# An Antibody on the Helical Face of an Anti-Sigma Factor Antagonist

## The covered surface

The target is an anti-sigma factor antagonist from an actinomycete, possibly one domain of the full protein. The antibody covers a mostly helical surface, with a greasy middle, charged groups toward one side and a few loop residues at the rim. Structures and outcomes alike are computed, not measured: each outcome reflects how favorably a model rates the interface, and whether any design really binds is unknown.

Target: MFEIRAEPAGDGVVVVRPAGEVDLTVSRAFEQALLDLAGAHAAPRIIVDLEQLYFLDSSGVHALIRGYHAANQAGGSLVVRNATGVVARVLQITGVAEALGLTAVAETEEHRKGA

Starting design: VH: EVKLEESGGGLVQPGGSMKLSCAASGFIFRIALIDWVRQSPEKGLEWVAEILDIGPSAAIHYAESVKGRFTVSRDDSKSSVYLQMNSLRAEDTGIYYCSGTWLSYWGQGTLVTVSA VL: QVVLTQSPGIMSASPGEKVTITCSASSSVSYMYWFQQKPGTSPKLWIYSTSNLASGVPARFRGSGSGTSYSLTISRMEAEDAATYYCQQYDGDSYTFGGGTKLEIK

Predicted complex (target, then binder):
């Protein structure tokens, strides 16, 4: 099951919350939702909050990157936040995490912490 | 600063081959979305091909008029995209542009003439 | 494949005159894009997502439409607006362009 919500967050920011799974069966709808947001305002600042997304494949990554380009065409930006689990790993493995504003999820962060 | 520069155009006979280059800078090349668009007096602007190559999977699309004859490729070490054109026809004559970020940035174009 | 038909193919306008260029799609599209091109230069993105002006585009330009019918309007023609204008659509897999409208200054 896939759902997507978008809401203004003030100062020209729109927060988009996809939920469920993004794969080939829904990637076109996901891309279209991002394109719609990028076209809705001049200089859109889009934050894609991935907290409720638990699956993302390569088709979903392509949709995110196409949305990124649509936002940039409009003079704005698109970044992602709150990716976890397999979604975070897919974004790291495909090499797009940094471009989308996501810091790397440290796989051994509890082992690195001294205290 | 975004910069795109096409090269490799020239005169070629029908049935021949030619390879165009697009050098890109000012992009995050890893996620670059690059399109080839050509222009002729008869047809105006015509989209040719697109490449978005992210990790183990690439999204590469071609116009029907060039499928099977043209191939887009990418070399990250040179920040460049290429258009290999085979089995060229007179109707392939035109100025070839590379364009980035959903057709927001355009190079100067390179002329391809297919004539006997 | 969505076919875009622009009208007129060529037109002239006097300074200060309102100009309307149309673009008809063979099937419904979500958005229309417009490009301006002057001789010897590359196309420039002019209007994106139907009605939004690209950076640096004068406020006298307006884009509008939905479904299969779209237009570019100049409220008051200026000499610098003489150019060829192309409409363009994206259907998720490919791009198509209109045939162009050459706009000349009288």

Numbering runs sequentially along each chain, so it differs from the usual antibody schemes.

In the starting model, the heavy chain covers the nonpolar middle. Its Ile31, Leu33, Leu52 and Ile54 lie over target residues that include Val61, His62, Ile65, Tyr68, Val96 and Ala99. Heavy-chain Glu50 forms a salt bridge with target Arg66, and heavy-chain Trp102 sits against target Leu35 and Gln73. The light chain takes the more polar side: its Tyr31 meets target Asp36, its Asn52 reaches the backbone of target Gly39, and its Asp93 pairs with target Arg28.

Each trial below starts from the incumbent, meaning the best design so far, and is compared with it.

## The third loops, near Arg28 and His69

Trial 1 makes two light-chain replacements, p.Tyr90Trp + p.Asp93Gln. The pair is predicted to bind about as well as the incumbent, which stays. Tyr90 hydrogen-bonds to target Glu31 and Arg66; Trp90 keeps the bond to Glu31 and lies against Arg66. Gln93 has no steady partner, so the salt bridge from Asp93 to target Arg28 is gone. Perhaps that charge pair adds little here, though a gain from tryptophan could be hiding its loss.

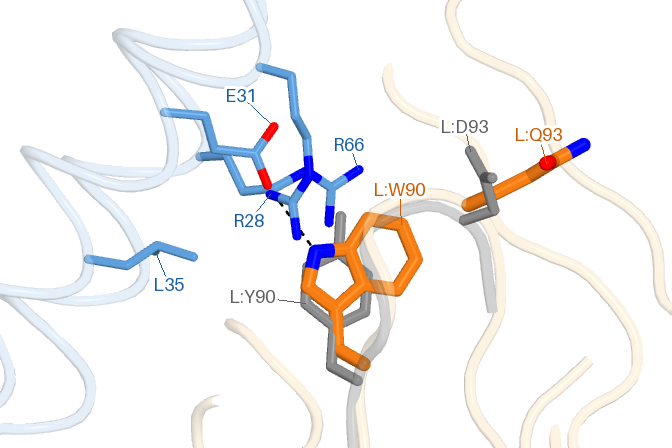
Light-chain p.Tyr90Trp + p.Asp93Gln near target Arg28, Glu31, Leu35 and Arg66, with old side chains in gray, new ones in orange and target residues in blue. Dashes in these pictures mark polar contacts in a single prediction; the description keeps to bonds found in a majority of the models.

Trial 2 is the heavy-chain replacement p.Thr101Ser. It is computed to be neutral, and the incumbent stays. Thr101 rests against target His69 and Asn72, whereas Ser101 hydrogen-bonds to His69. Both side chains are small and carry a hydroxyl, which may be why the exchange matters so little.

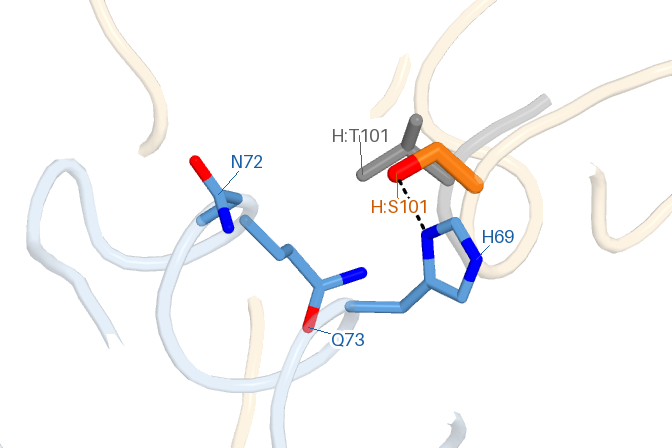
Heavy-chain p.Thr101Ser beside target His69, Asn72 and Gln73.

## Across the middle, from Val61 to Asp36

Trial 3 combines two heavy-chain replacements, p.Ile31Met + p.Ile54Thr. Together they are predicted to bind more weakly, and the incumbent stays. Met31 keeps every contact of Ile31 and adds target Leu100. At position 54 the change is greater: isoleucine touches target Val61, His62, Ile65, Thr94 and Val96, while threonine keeps only His62, to which it also hydrogen-bonds. A polar side chain on a greasy patch is a plausible cause, but the trial does not separate the two replacements.

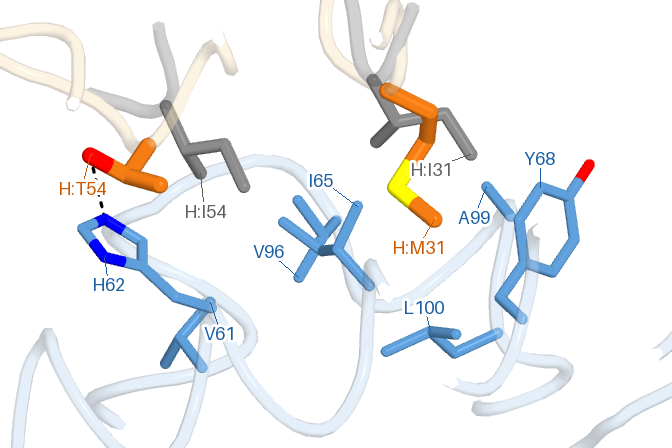
Heavy-chain p.Ile31Met + p.Ile54Thr over target Val61, His62, Ile65, Tyr68, Val96, Ala99 and Leu100.

Trial 4 is the light-chain replacement p.Tyr31Glu. It is computed to be strongly unfavorable, so the incumbent stays. Tyr31 both hydrogen-bonds to target Asp36 and lies against it. Glu31 instead brings a negative charge close to that negative aspartate, and repulsion between them probably accounts for much of the loss.

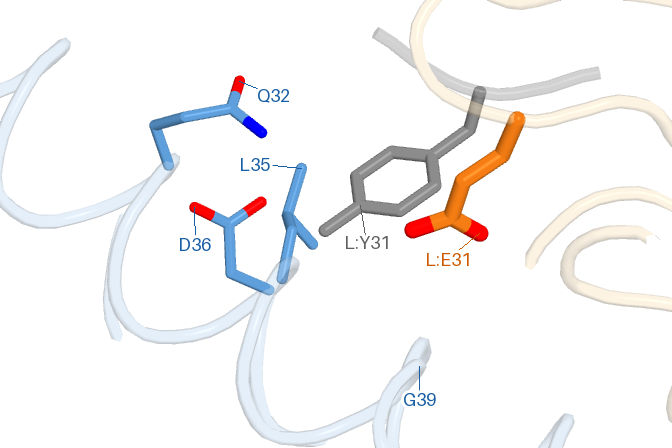
Light-chain p.Tyr31Glu near target Gln32, Leu35, Asp36 and Gly39.

Trial 5 is the heavy-chain replacement p.Leu52Pro. It is predicted to bind far more weakly, and the incumbent is unchanged. Leu52 lies against target His62 and Ile65. For the proline variant the model finds no placement it trusts, so its contacts cannot be read. Proline is smaller than leucine, and lost nonpolar cover may be part of the problem.

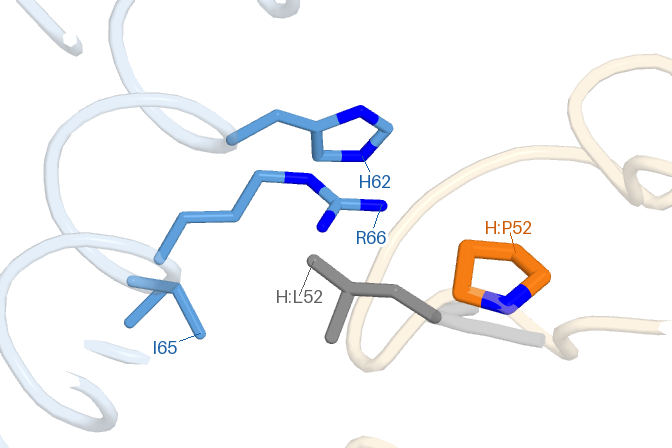
Heavy-chain p.Leu52Pro, laid onto the earlier design's pose, near target His62, Ile65 and Arg66.

Trial 6 makes two heavy-chain replacements, p.Leu33Thr + p.Trp102Asn. The result is computed to be far less favorable, and the incumbent stays. Leu33 rests on target His69. Trp102 covers target Leu35 and Gln73, and its backbone hydrogen-bonds to Gln73. The variant again has no trustworthy placement. Both replacements swap a large nonpolar or aromatic group for a smaller polar one, a likely handicap, but their shares cannot be told apart.

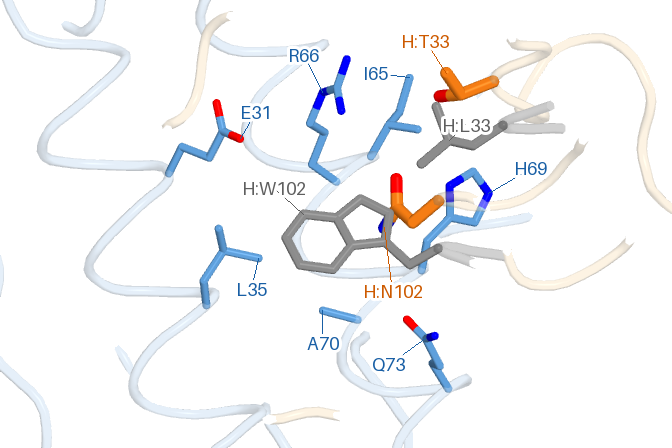
Heavy-chain p.Trp102Asn + p.Leu33Thr near target Glu31, Leu35, Ile65, Arg66, His69, Ala70 and Gln73.

## The second heavy-chain loop and its neighbors

Trial 7 is the heavy-chain replacement p.Ile54Val. It is predicted to bind more tightly and becomes the incumbent. Val54 touches only target His62 and Val96, fewer residues than Ile54 reaches. Elsewhere, however, the backbone of heavy-chain Leu33 and the side chain of Thr101 each gain a hydrogen bond to target His69, and heavy-chain Ala59 now meets His62. Perhaps the smaller side chain, still nonpolar, lets its neighbors settle closer.

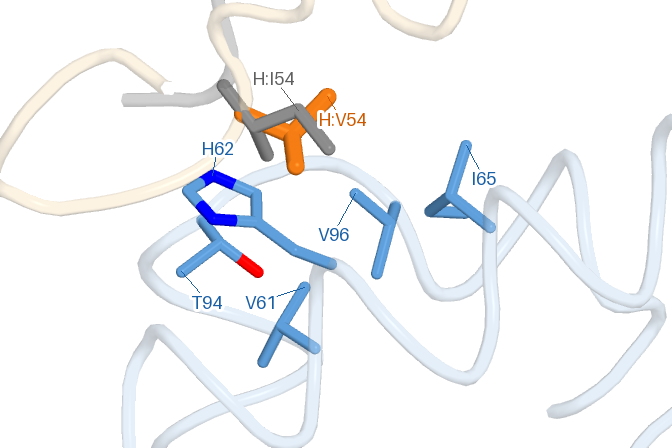
Heavy-chain p.Ile54Val near target Val61, His62, Ile65, Thr94 and Val96.

Trial 8 is the heavy-chain replacement p.Ala32Asn. It is computed to be strongly unfavorable, so the incumbent, with Val54, stays. Ala32 has only slight contact with target His69, and the model gives no reliable placement for Asn32. Asparagine is larger and more polar, and this close-set spot may not accommodate it, but the contacts do not show the cause.

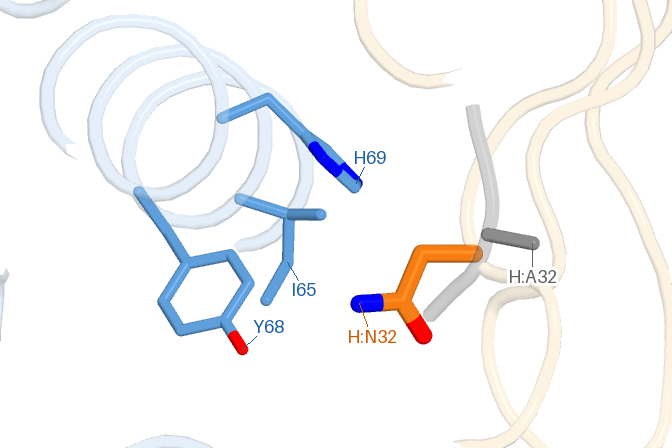
Heavy-chain p.Ala32Asn, laid onto the earlier design's pose, near target Ile65, Tyr68 and His69.

Trial 9 joins heavy-chain p.Gly55His to light-chain p.Asn52Ser. The pair is predicted to bind far more weakly, and the incumbent stays. Gly55 lies near target Ser58, His62 and Thr94 with little real contact, while the side chain of Asn52 hydrogen-bonds to the backbone of target Gly39. No dependable placement emerges for the variant. Histidine's bulk beside the target is one possible cause and the shorter serine another; nothing here separates them.

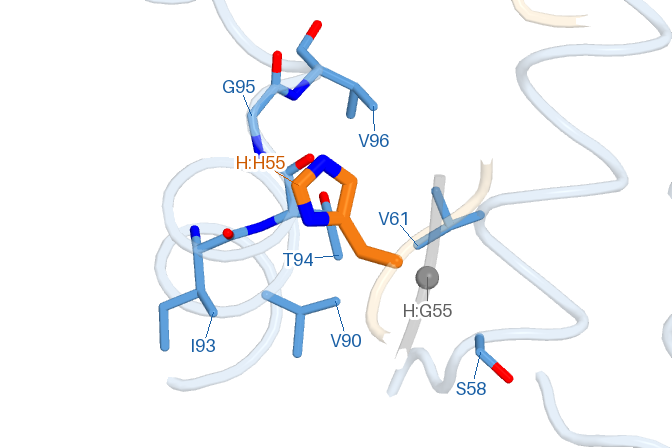
Heavy-chain p.Gly55His, laid onto the earlier design's pose, near target Ser58, Val61, Val90, Ile93, Thr94, Gly95 and Val96.

Trial 10 joins heavy-chain p.Gly55Pro to light-chain p.Ser30Lys. This pair is computed to be favorable, and both replacements are carried forward in the new incumbent. Pro55 makes only glancing contact with target Ile93 and Thr94. The clearer change is on the light chain, where Ser30 merely sits near target Gln32 but Lys30 forms a salt bridge with target Asp36. Opposite charges make that a reasonable source of the gain, although proline's share remains unknown. Light-chain Tyr90 loses its hydrogen bond to target Arg66 along the way.

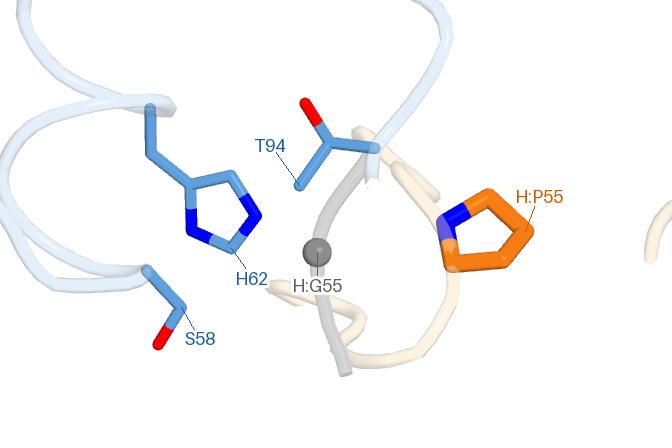
Heavy-chain p.Gly55Pro near target Ser58, His62 and Thr94.

Trial 11 is the heavy-chain replacement p.Ser57Tyr. It is predicted to bind more tightly, and the incumbent now carries Tyr57 as well. Ser57 has a single hydrogen bond, to target Ser58. Tyr57 lies across target Ser58, Val61, Val90 and Thr94, and its backbone hydrogen-bonds to His62. A large aromatic side chain probably covers this mostly nonpolar patch far better than a small hydroxyl group.

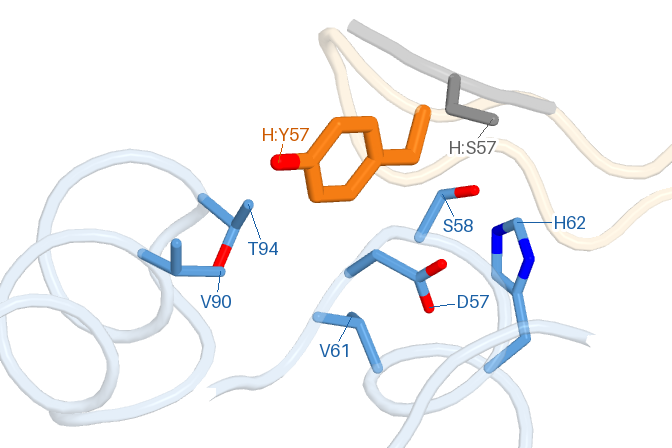
Heavy-chain p.Ser57Tyr near target Asp57, Ser58, Val61, His62, Val90 and Thr94.

## The outer edges, from Thr94 to Arg28

Trial 12 joins heavy-chain p.Tyr57Ile to light-chain p.Lys30His. The two together are predicted to bind more weakly, so the incumbent stays. Ile57 still covers target Ser58, Val61, His62 and Thr94, but the contact with Val90 and the backbone hydrogen bond to His62 disappear. His30 rests on target Gln32 and no longer pairs with Asp36. Losing that charge pair, losing the tyrosine, or both could explain the drop.

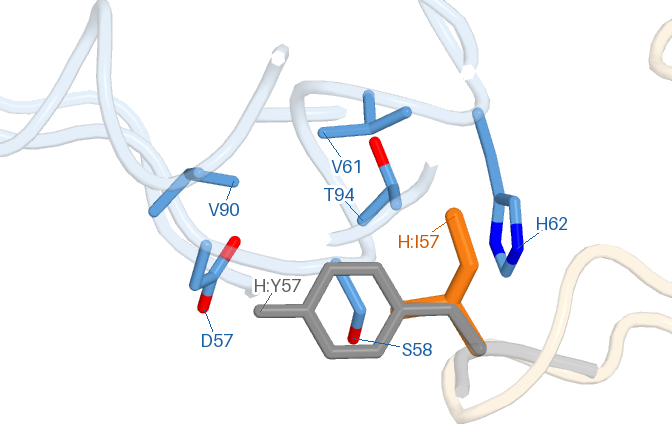
Heavy-chain p.Tyr57Ile near target Asp57, Ser58, Val61, His62, Val90 and Thr94.

Trial 13 is the heavy-chain replacement p.Arg30Ser. It is computed to be unfavorable, and the incumbent is kept. The side chain of Arg30 hydrogen-bonds to the backbone of target Thr94; Ser30 finds no steady partner. The shorter side chain probably cannot make up for that bond, even though light-chain Tyr90 regains its own bond to target Arg66.

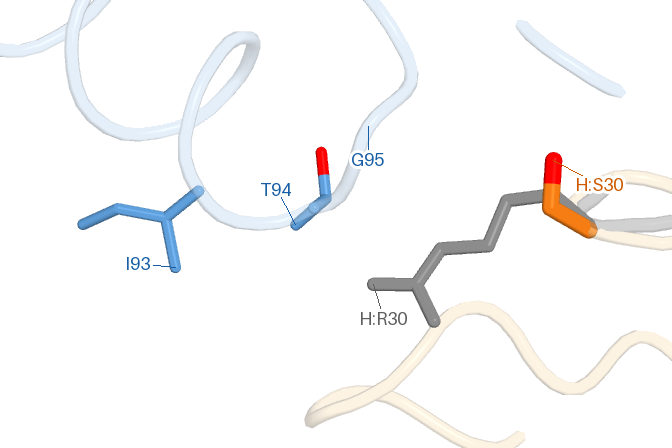
Heavy-chain p.Arg30Ser near target Ile93, Thr94 and Gly95.

Trial 14 makes two light-chain replacements, p.Lys30Asp + p.Asp91Ser. The outcome is a large predicted loss of binding, and the incumbent stays. Lys30 gives up its salt bridge with target Asp36, and Asp30 has only faint contact with Gln32. Asp91 sits near target Arg28 without engaging it closely, and Ser91 has no steady contact. Putting a negative charge where a positive one faced Asp36 is the likelier culprit, though the pair was not split.

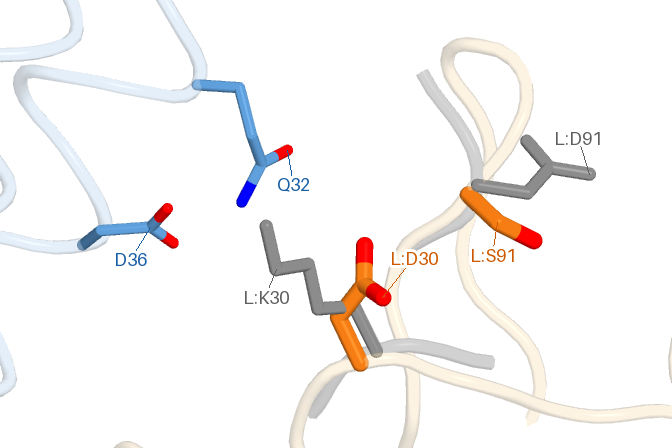
Light-chain p.Lys30Asp + p.Asp91Ser near target Gln32 and Asp36.

Trial 15 is the light-chain replacement p.Gly92Asp. Its predicted binding is level with that of the incumbent, which stays. Both Gly92 and Asp92 are near target Arg28 with little contact. The added negative charge forms no salt bridge in the model, which may be why it brings no benefit.

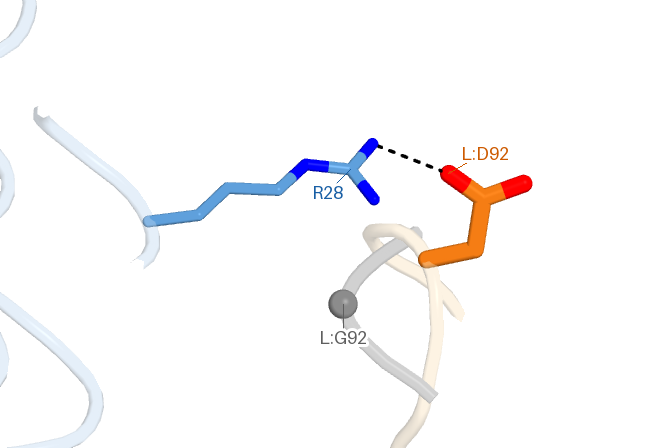
Light-chain p.Gly92Asp near target Arg28.

Trial 16 joins heavy-chain p.Tyr57Gln to light-chain p.Tyr31Ser. Together they are computed to be unfavorable, and the incumbent stays. Gln57 keeps the backbone hydrogen bond to target His62 but loses the broad contact with Ser58, Val61, Val90 and Thr94. Ser31 loses both the hydrogen bond to target Asp36 and the contact with it. Two aromatic side chains give way to smaller polar ones, a plausible reason for the loss, with the blame undivided.

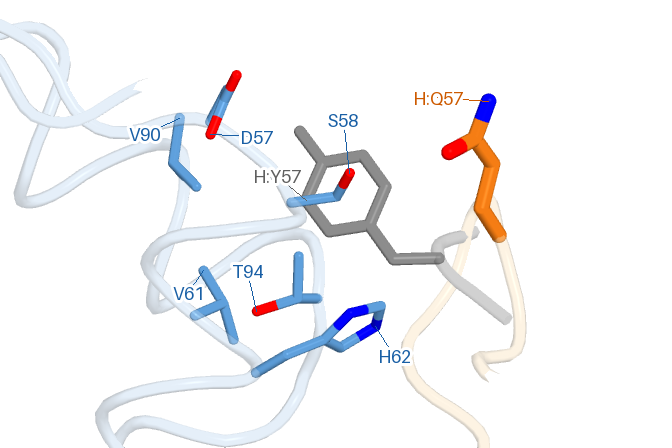
Heavy-chain p.Tyr57Gln near target Asp57, Ser58, Val61, His62, Val90 and Thr94.

## The assembled design

The best design overall is the one from trial 11. It carries heavy-chain p.Ile54Val + p.Gly55Pro + p.Ser57Tyr and light-chain p.Ser30Lys, and is predicted to bind far more tightly than the starting design.

Best design: VH: EVKLEESGGGLVQPGGSMKLSCAASGFIFRIALIDWVRQSPEKGLEWVAEILDVPPYAAIHYAESVKGRFTVSRDDSKSSVYLQMNSLRAEDTGIYYCSGTWLSYWGQGTLVTVSA VL: QVVLTQSPGIMSASPGEKVTITCSASSSVKYMYWFQQKPGTSPKLWIYSTSNLASGVPARFRGSGSGTSYSLTISRMEAEDAATYYCQQYDGDSYTFGGGTKLEIK

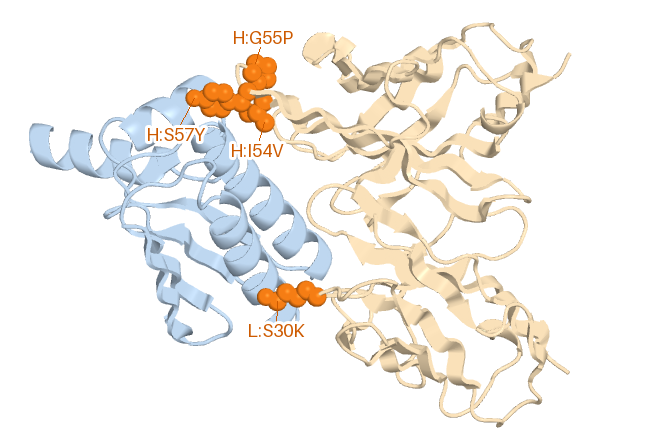
The whole final complex, with the target in pale blue, the binder in pale orange and the side chains that differ from the start as orange spheres.

## What this surface asks of a binder

Over the target's middle, the predictions favor nonpolar side chains of fitting size. At heavy-chain position 54, valine does better than isoleucine, while threonine appears only in a losing pair. Leu52 is best left alone, at least as far as proline is concerned. Leu33 and Trp102 look important, but they were replaced only together. Ala32, close to target His69, does not tolerate asparagine.

Beside target Val61 and Val90, the predictions favor a broad aromatic group at heavy-chain position 57. Tyrosine clearly improves on serine there; isoleucine and glutamine both fare worse, each alongside a light-chain change. Next to it, position 55 accepts proline in a winning pair and has histidine in a losing one, so its own preference is unsettled. At the rim, heavy-chain Arg30 earns its place by holding the backbone of target Thr94.

Around target Asp36, the predictions favor a positive charge at light-chain position 30 and tyrosine at position 31. Negative charge is the thing to avoid: glutamate at 31 is costly by itself, and aspartate at 30 is costly in a pair. Near target Arg28 the demands seem looser, since changes at light-chain positions 90, 92 and 93 leave the prediction about level. Heavy-chain Glu50, paired with target Arg66, was never varied, so its worth can only be presumed from opposite charge.